The starting design was an antibody Fv modelled against glucose-6-phosphate isomerase from the TACK group, where it lay across a surface of strands and adjoining loops. All structures and binding outcomes described here were computed, and none was measured.

Target sequence: MWSIIESEKIPFSSYPKGVSSIKRILEQKTVGSRRFTGFGLLEIPPGGIFPQHTHPDREEIYYVLSGSGTIMIEDKEMEAKEGLTIYVPGEFPHGMRNQTDKPLIVLFVHALV

Starting design: VH: QVQLQESGAEVMKPGASVKISCKATGYTFTDYFMEWVKQRPGHGLEWIGEIIPKSGKAYYNEKFKGKATFTADTSSNTAYMQLSSLTSEDSAVYYCARGQTALAYWGQGTTLTVSS VL: DIELTQSPATLSVTPGDSVSLSCRASQSVYNYLHWYQQKSHESPRLLIKYATTLVSGIPSRFSGSGSGTDFTLSINSVETEDFGMYFCQQSLLLPRTFGGGTKLEIK

In silico complex, binder last:
Amino acid sequence: MWSIIESEKIPFSSYPKGVSSIKRILEQKTVGSRRFTGFGLLEIPPGGIFPQHTHPDREEIYYVLSGSGTIMIEDKEMEAKEGLTIYVPGEFPHGMRNQTDKPLIVLFVHALV
Amino acid sequence: QVQLQESGAEVMKPGASVKISCKATGYTFTDYFMEWVKQRPGHGLEWIGEIIPKSGKAYYNEKFKGKATFTADTSSNTAYMQLSSLTSEDSAVYYCARGQTALAYWGQGTTLTVSS
Amino acid sequence: DIELTQSPATLSVTPGDSVSLSCRASQSVYNYLHWYQQKSHESPRLLIKYATTLVSGIPSRFSGSGSGTDFTLSINSVETEDFGMYFCQQSLLLPRTFGGGTKLEIK
């Protein structure tokens, strides 16, 4: 069964252990996906952090929709800028921080490995 | 081995400018930010800011905007901090540190003395 | 800016004593709190990351506890090489900020 979801009707909620918020637009059980476990938006306000974490049962894609900041993977820190695509196997610690004065908005997708 | 080697101690007059260097070895310089920290007795440790060596973009603690300017030379794996319009308040030890959430790798520190 | 308040300012102890150093944050930093040691004429040395994780190569007599706003660095059976300054540092929000430090000195 396919689904159409109105993302603007879904609220952001606080993400634990950081200063960021998340909108979970699509979840596996709500749409009956075989492999996709989530799709949504991450918002990191100026000065905020999306903490490093792992989830070894999943892999993730991030896409920077707007703004810029820092992507943190393992012990490395690299610039995250609009249009950047990031693929991360879930066993690698990953997170983001926003050292800029504008919101960082990131699309995320995760799927079962 | 990750090593950060800073330039030597400086004695400067008020109103002058100074440029402190931090040469990185033992890792890929462009994979990490470089952090700068000031240490002065009675004021503890203060984060000055950071630079992204790959792009040259720098971010400053508001307290140090206009005082500090960061640059990086990816051909020599060296980060620089320039301090301008020196006053006695700038007398301190200055550290570079490799940018991570926790700072595990530090330079040896550069002592700056500003005296008339 | 997130303010970190360390107490006491000075601890005078005899080798073999066990001590605890406090760090309090002006707002929750969750577990984004790190501990450093600094001996005279040396750069800071990272001891504990993320409040509780002992850094590889640091002696097991060091441990960290706490979350949110109240954090503790503990040293079980202080050794002579442990005397020096101890700082906490938060990495939740920019600017990064450090506590004022606790001096651990011989009695």
């Amino acid at each position: 069964m396919w689904s159409i979801i109105e993302s603007e009707k879904i609220p952001f909620s606080s993400y634990p252990k950081g200063v960021s918020s998340i909108k979970r637009i699509l979840e596996q059980k709500t749409v009956g996906s075989r492999r996709f476990t989530g799709f949504g938006l991450l918002e990191i306000p100026p000065g905020g952090i999306f903490p490093q974490h792992t989830h070894p049962d999943r892999e993730e894609i991030y896409y920077v929709l707007s703004g810029s900041g820092t992507i943190m993977i393992e012990d490395k820190e690299m610039e995250a800028k609009e249009g950047l695509t990031i693929y991360v196997p879930g066993e690698f610690p990953h997170g983001m921080r926003n050292q800029t004065d504008k919101p960082l908005i990131v699309l995320f997708v995760h799927a079962l490995v | 081995q990750v090593q950060l080697q800073e330039s030597g101690a400086e004695v400067m007059k008020p109103g002058a400018s100074v440029k402190i260097s931090c040469k990185a070895t033992g890792y890929t310089f462009t994979d990490y930010f470089m952090e700068w920290v000031k240490q002065r007795p009675g004021h503890g440790l203060e984060w000055i800011g950071e630079i992204i060596p790959k792009s040259g973009k720098a971010y400053y603690n508001e307290k140090f905007k206009g005082k500090a300017t960061f640059t990086a030379d990816t051909s020599s794996n060296t980060a620089y901090m320039q301090l301008s319009s020196l006053t006695s308040e700038d007398s301190a030890v200055y550290y570079c540190a490799r940018g991570q959430t926790a700072l595990a790798y530090w330079g040896q520190g550069t002592t700056l003395t500003v005296s008339s | 800016d997130i303010e970190l308040t360390q107490s006491p300012a000075t601890l005078s102890v005899t080798p073999g004593d066990s001590v605890s150093l406090s760090c309090r944050a002006s707002q929750s930093v969750y577990n984004y709190l790190h501990w450093y040691q600094q001996k005279s004429h040396e750069s800071p040395r990272l001891l504990i990351k993320y409040a509780t994780t002992l850094v590889s190569g640091i002696p097991s007599r060091f441990s960290g506890s706490g979350s949110g706003t109240d954090f503790t660095l503990s040293i079980n059976s202080v050794e002579t090489e442990d005397f020096g300054m101890y700082f906490c540092q938060q990495s939740l929000l920019l600017p990064r900020t450090f506590g004022g430090g606790t001096k651990l000195e011989i009695k």

Binder residues are labelled HC (heavy chain) or LC (light chain), with numbering sequential along each chain. The heavy chain met a highly charged stretch: HC Asp31, Glu50, Lys57 and Arg98 formed salt bridges with target Lys76, Arg97, Glu79 and Asp75, respectively, while HC Phe33 rested against target Thr70, Glu77, Met78 and Arg97. The light chain covered a less polar patch that included target Val19, Ile49 and Pro51. Like charges also met, with HC Glu35 and Glu50 near target Glu77, and LC Arg96 near target Arg97. Each round applied swaps to the working design, the best one up to that point.

## Round 1

HC p.Tyr32Phe + HC p.Ile52Tyr + LC p.Tyr50Ser + LC p.Leu94Met scored below the starting design and was set aside. The swaps removed two tyrosines that had hydrogen-bonded to target Asp75 and Gln52, and altered side chains lying against target Glu79 and Gln99. Losing those bonds may have mattered, but the variant could not be placed reliably.

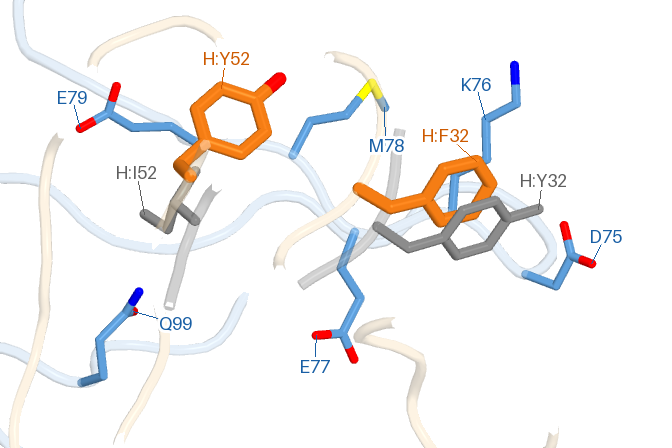
HC p.Tyr32Phe + HC p.Ile52Tyr near target Asp75, Lys76 and Glu79, with old side chains gray, new ones orange and target residues blue. Dashes in these pictures mark polar contacts in a single prediction; a bond that most other predictions lack is treated as absent in the text.

## Round 2

HC p.Arg98Ala + LC p.Leu93Arg was predicted to stabilize the complex and became the working design. LC Arg93 still lay against target Val19, whereas HC Ala98 gave up the salt bridge to target Asp75. HC Gln100 reached target Met72 and moved its hydrogen bond from the backbone of target Asp75 to that of Glu74, and the HC Phe33 backbone bonded to target Glu77. These gains may have outweighed the losses, which included the bond from LC Tyr50 to target Gln52.

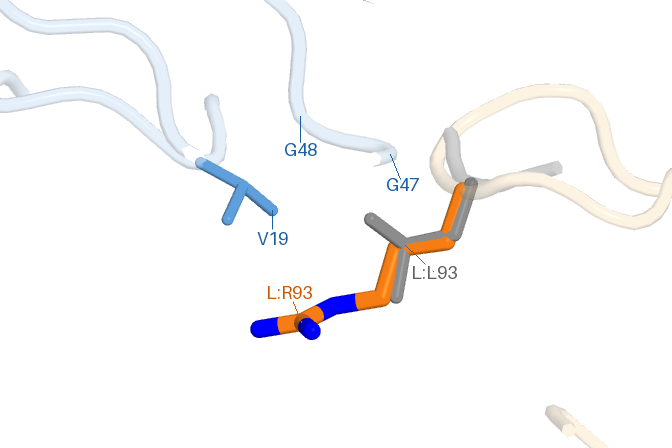
LC p.Leu93Arg beside target Val19, Gly47 and Gly48.

## Round 3

With HC p.Ile52Phe, computed binding went down sharply. The isoleucine had rested against target Glu79. The larger, rigid ring may not have fitted in this setting, although no dependable pose emerged to show it.

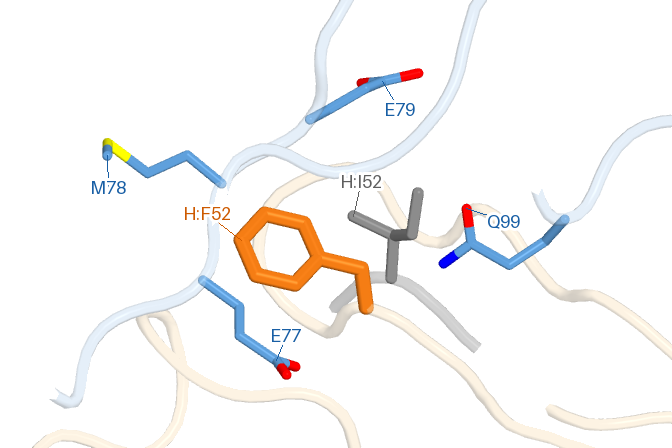
HC p.Ile52Phe near target Glu77, Met78 and Glu79.

## Round 4

HC p.Phe33Leu + HC p.Ile52Asn + HC p.Tyr59His + LC p.Arg93Tyr greatly underperformed the working design in silico. The replaced side chains had covered much of the site, including target Val19, Glu77, Glu79 and Gln99. The variant's position was uncertain, and no single swap could be blamed.

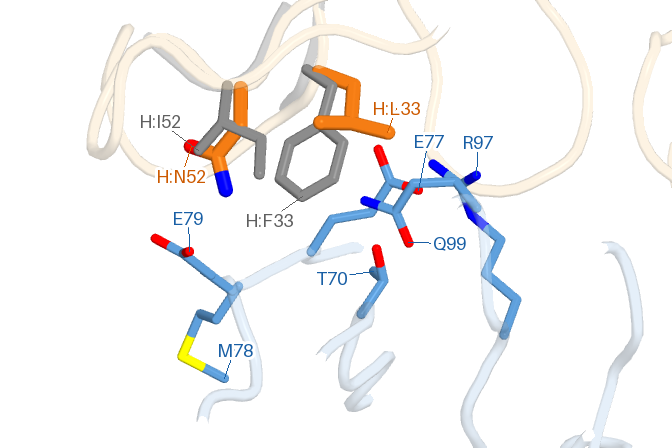
HC p.Phe33Leu + HC p.Ile52Asn, superimposed on the earlier pose, near target Thr70, Glu77 and Glu79.

## Round 5

LC p.Arg93Glu was predicted to diminish binding severely. Leucine and arginine had both lain against target Val19, but glutamate yielded no trustworthy pose. Its shorter nonpolar stretch and negative charge probably suited this hydrophobic neighbor poorly.

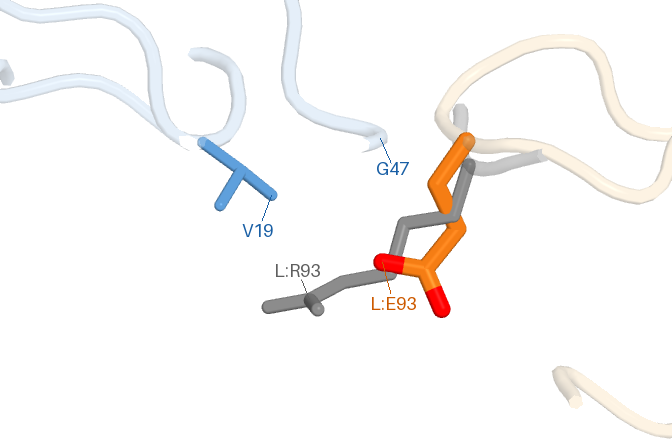
LC p.Arg93Glu beside target Val19 and Gly47.

## Round 6

LC p.Tyr30Phe + LC p.Tyr32Arg + LC p.Leu92Val + LC p.Arg93Glu scored far below the working design. The old residues had covered target Lys17, Gly18, Val19, Ile49 and Pro51, and the new contacts could not be established. Because the glutamate was already harmful alone, little could be learned about the other swaps.

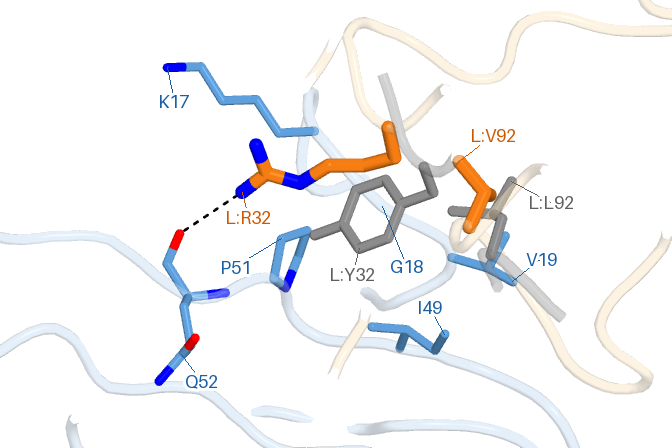
LC p.Leu92Val + LC p.Tyr32Arg near target Gly18, Val19, Ile49 and Pro51.

## Round 7

HC p.Thr101Leu was predicted to boost binding greatly and was carried forward. Threonine had only grazed target Met72, whereas leucine settled against both Met72 and Ile49. A longer, wholly nonpolar side chain probably buried this hydrophobic pair more effectively. The gain came even though LC Leu92 left target Ile49 and LC Leu94 lost a backbone hydrogen bond with target Gly47.

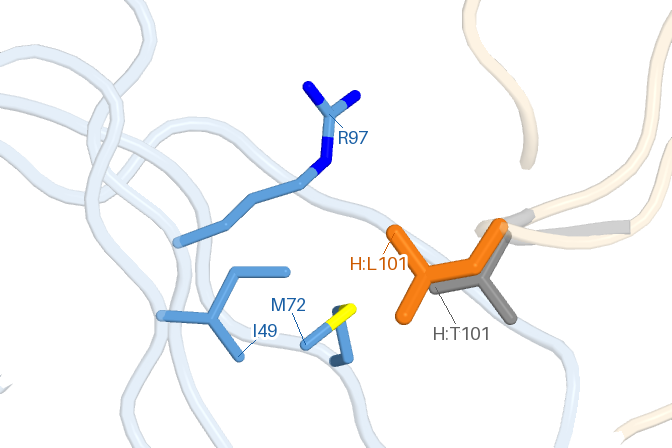
HC p.Thr101Leu among target Ile49, Met72 and Arg97.

## Round 8

HC p.Ile52Phe, made on the updated working design, strongly underperformed it in silico. The ring extended the contact from target Glu79 to Glu77 and Met78. However, HC Asp31 and Phe33 lost their packing against target Lys76 and Met78, respectively, and HC Tyr32 lost its hydrogen bond to target Asp75. The added bulk appeared to displace the neighboring binder loop.

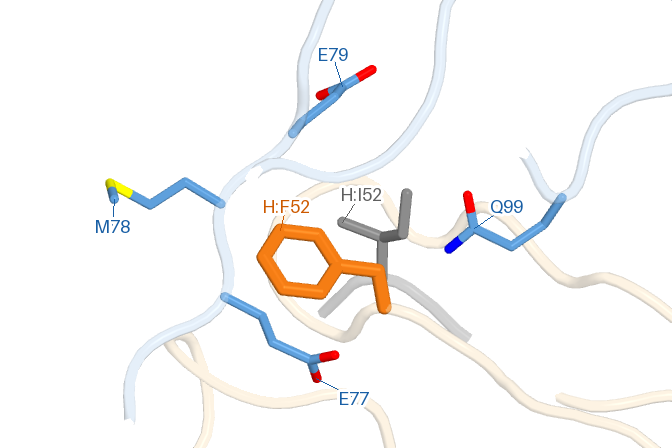
HC p.Ile52Phe with target Glu77, Met78, Glu79 and Gln99.

## Round 9

After LC p.Ser91Lys, computed binding went down steeply. The small serine had made only marginal contact with target Ile49. A long, charged side chain may have been hard to accommodate there, but the model gave no reliable arrangement to inspect.

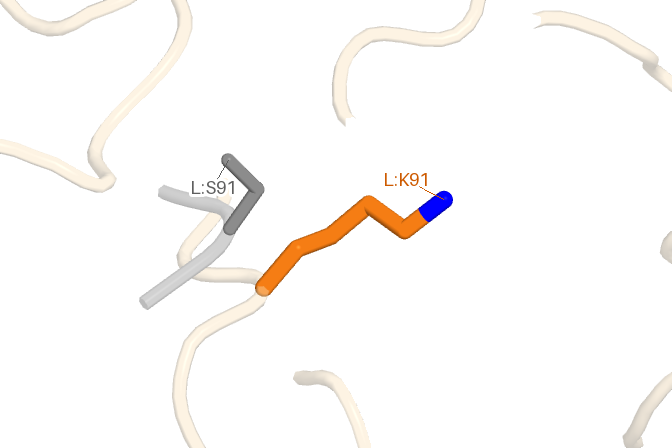
LC p.Ser91Lys, with no target residue near enough to be drawn.

## Round 10

HC p.Phe33Ser + HC p.Ser55Lys + HC p.Tyr59Arg + LC p.Arg93Trp was predicted to destabilize the complex markedly. It removed the rings lying against target Glu77 and Gln99, the serine hydrogen-bonded to target Glu79, and the arginine on target Val19. Without a credible pose, the cause remained unresolved.

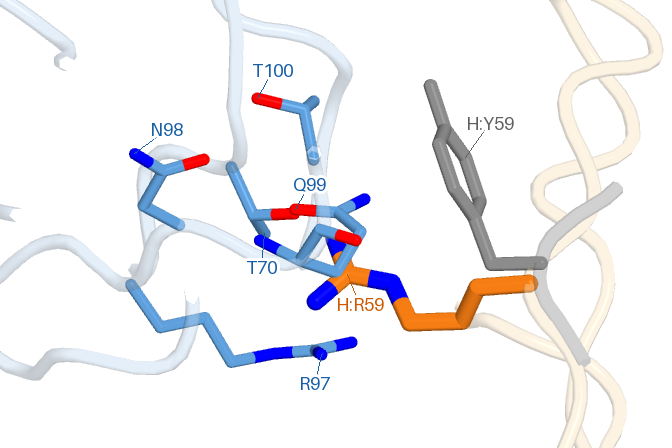
HC p.Tyr59Arg, overlaid on the earlier pose, near target Arg97, Gln99 and Thr100.

## Round 11

HC p.Phe33Leu + HC p.Ala104Arg outperformed the working design in silico and replaced it. Leucine stayed against target Glu77 but lost the backbone hydrogen bond to it, along with contacts to target Thr70 and Met78. Nearby, HC Glu35 gained a salt bridge to target Arg97, a plausible source of the improvement. HC position 104 had no consistent target contact before or after, though an indirect contribution could not be excluded.

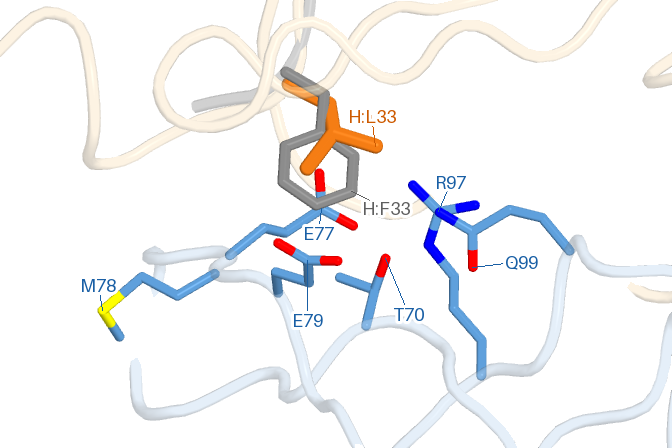
HC p.Phe33Leu near target Thr70, Glu77, Met78 and Arg97.

## Round 12

LC p.Tyr32Asp + LC p.Arg96Val scored far below the working design. The tyrosine had hydrogen-bonded to the backbone of target Lys17 and leaned on Ile49, while aspartate merely brushed target Pro51. HC Leu101 also shifted from target Ile49 and Met72 to Arg97. The lost hydrophobic packing probably outweighed any relief from removing a positive charge beside target Arg97.

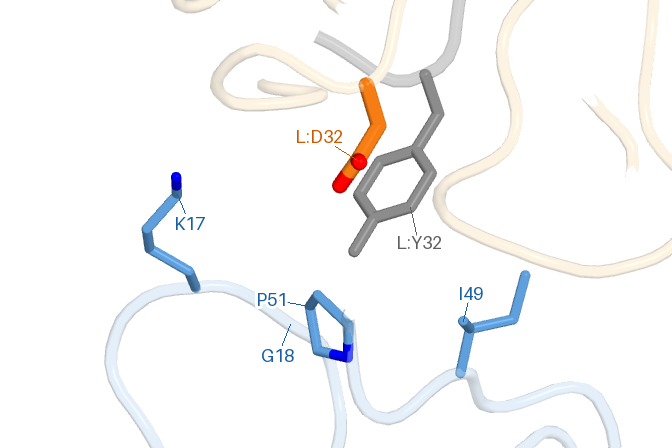
LC p.Tyr32Asp near target Lys17, Ile49 and Pro51.

## Round 13

With HC p.Asp31Asn + HC p.Ile52Leu + HC p.Gly99Glu + LC p.Tyr32His, computed binding went down by a wide margin. The replaced residues had met target Lys76, Glu77, Glu79, Lys17 and Ile49. HC Gly99 had just reached target Glu77, so glutamate there may have caused crowding and repulsion, but the variant's placement was too uncertain to tell.

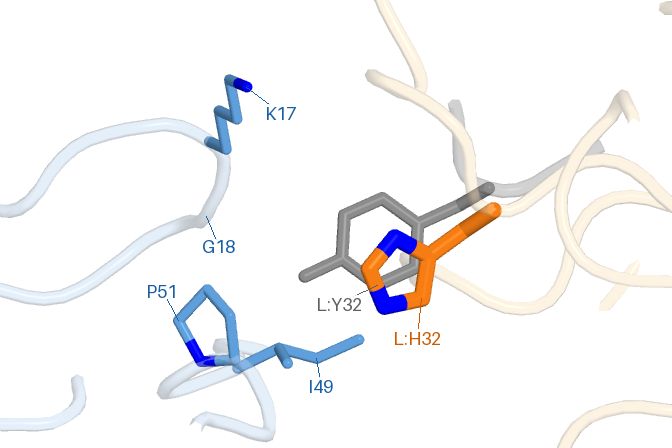
LC p.Tyr32His, superimposed on the earlier pose, near target Lys17, Ile49 and Pro51.

## Round 14

HC p.Leu33Thr + HC p.Glu35Thr was predicted to diminish binding greatly. HC Thr33 hydrogen-bonded to target Glu77, and the like charge beside that residue disappeared. However, so did the salt bridges from HC Glu35 to target Arg97 and from HC Lys57 to target Glu79, along with contacts to target Thr100 and the Lys76 backbone. HC Glu35 may therefore have been useful despite its acidic neighbor.

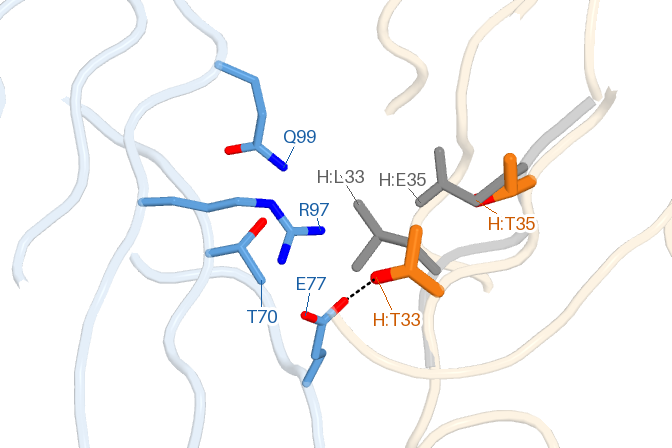
HC p.Leu33Thr + HC p.Glu35Thr near target Thr70, Glu77 and Arg97.

## Round 15

LC p.Tyr30Val + LC p.Tyr32Asp heavily underperformed the working design in silico. Valine kept contact with target Lys17 but not Gly18. Aspartate lost the hydrogen bond to the target Lys17 backbone and scarcely reached Ile49. Together with round 12, this suggested that a short acid could not replace the reach and nonpolar surface of LC Tyr32, although that swap was never tested alone.

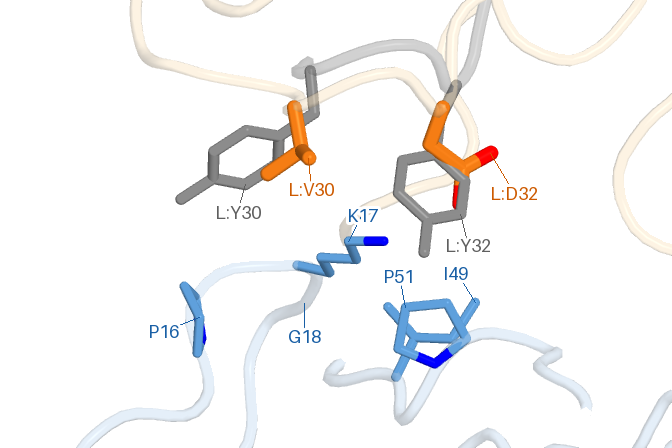
LC p.Tyr30Val + LC p.Tyr32Asp beside target Lys17, Gly18 and Ile49.

## Round 16

With HC p.Ile52Phe + HC p.Ala98Arg + HC p.Leu103Met + LC p.Arg96Phe, computed binding went up, and all four swaps were kept. HC Phe52 spread from target Glu79 onto Thr70 and Met78, HC Arg98 restored the salt bridge to target Asp75, and LC Phe96 removed a like charge beside target Arg97. HC position 103 still made no lasting target contact. Elsewhere, HC Gln100 gained a hydrogen bond to target Gln52, while HC Lys57 lost its bridge to target Glu79.

HC Phe52 had twice been unfavorable alone, both times alongside HC Phe33. The smaller HC Leu33 may now have left room for it, although the accompanying swaps could also have supplied the gain.

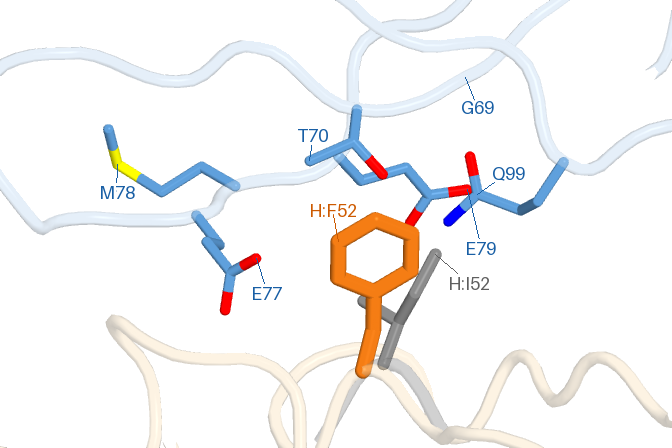
HC p.Ile52Phe near target Thr70, Met78 and Glu79.

## Round 17

HC p.Phe52Leu + HC p.Tyr59Ile + LC p.Tyr50Val + LC p.Phe96Tyr was predicted to destabilize the complex severely. The two heavy-chain rings had covered target Thr70, Met78, Glu79, Gln99 and Thr100, whereas the light-chain residues had only skimmed target Gln52 and Arg97. Reduced aromatic packing was a possible cause, but no convincing pose was obtained.

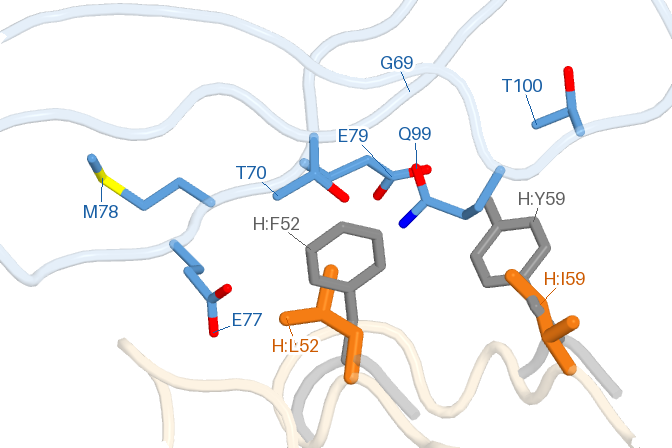
HC p.Phe52Leu + HC p.Tyr59Ile near target Thr70, Glu79, Gln99 and Thr100.

## Round 18

HC p.Phe52Ile + LC p.Leu92Phe scored below the working design. Isoleucine kept target Glu79 but lost Thr70 and Met78, and HC Lys57 regained its salt bridge. LC Phe92 reached target Ile49 as HC Leu101 lost it, which suggested competition for the same surface, and LC Tyr30 left target Gly18. Either swap could have caused the decline.

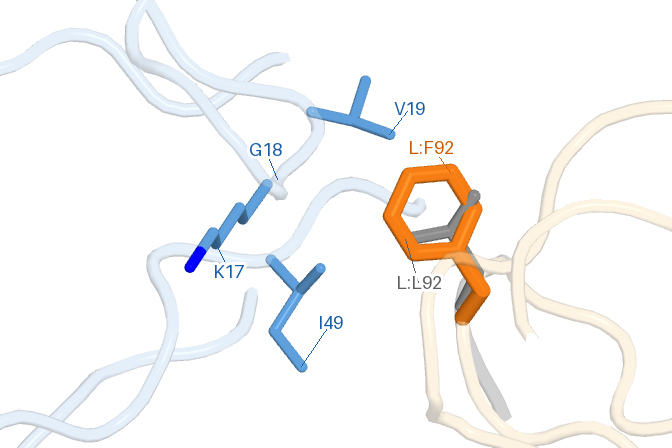
LC p.Leu92Phe beside target Gly18, Val19 and Ile49.

## The resulting design

The best design overall came from round 16 and scored far above the start, with a confidently predicted interface. It carried HC p.Phe33Leu + HC p.Ile52Phe + HC p.Thr101Leu + HC p.Leu103Met + HC p.Ala104Arg + LC p.Leu93Arg + LC p.Arg96Phe.

Final design: VH: QVQLQESGAEVMKPGASVKISCKATGYTFTDYLMEWVKQRPGHGLEWIGEIFPKSGKAYYNEKFKGKATFTADTSSNTAYMQLSSLTSEDSAVYYCARGQLAMRYWGQGTTLTVSS VL: DIELTQSPATLSVTPGDSVSLSCRASQSVYNYLHWYQQKSHESPRLLIKYATTLVSGIPSRFSGSGSGTDFTLSINSVETEDFGMYFCQQSLRLPFTFGGGTKLEIK

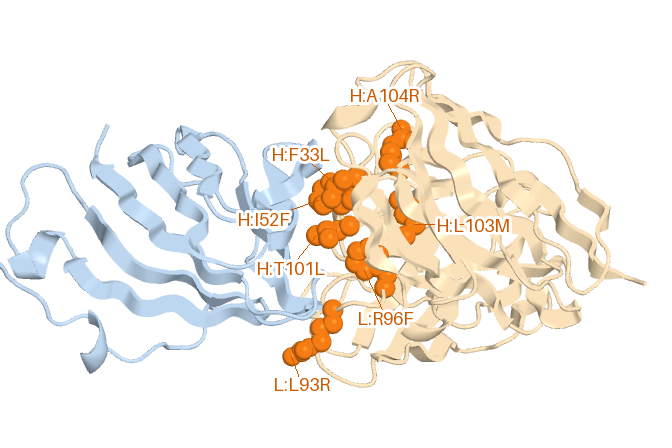
The whole final complex, with the target pale blue, the binder pale orange and side chains that differ from the start as orange spheres.

The predictions most clearly favored a hydrophobic side chain at HC position 101, long enough to reach target Ile49 and Met72. Around it, they favored designs with complementary charges: HC Asp31 for target Lys76, HC Glu35 and Glu50 for target Arg97, and, less essentially, HC Arg98 for target Asp75. HC Tyr32, Ser55 and Gln100 supplied hydrogen bonds. Packing came from HC Tyr59 on target Gln99 and Thr100, HC Leu33 and Phe52 around target Thr70, and LC Tyr30, Tyr32, Leu92 and Arg93 across target Lys17 to Val19 and Ile49.

The predictions disfavored glutamate at LC position 93, lysine at LC position 91, and phenylalanine at HC positions 33 and 52 together. Combined swaps also argued, less directly, against aspartate at LC position 32, removal of HC Glu35, and changes that drew HC Leu101 away from target Ile49.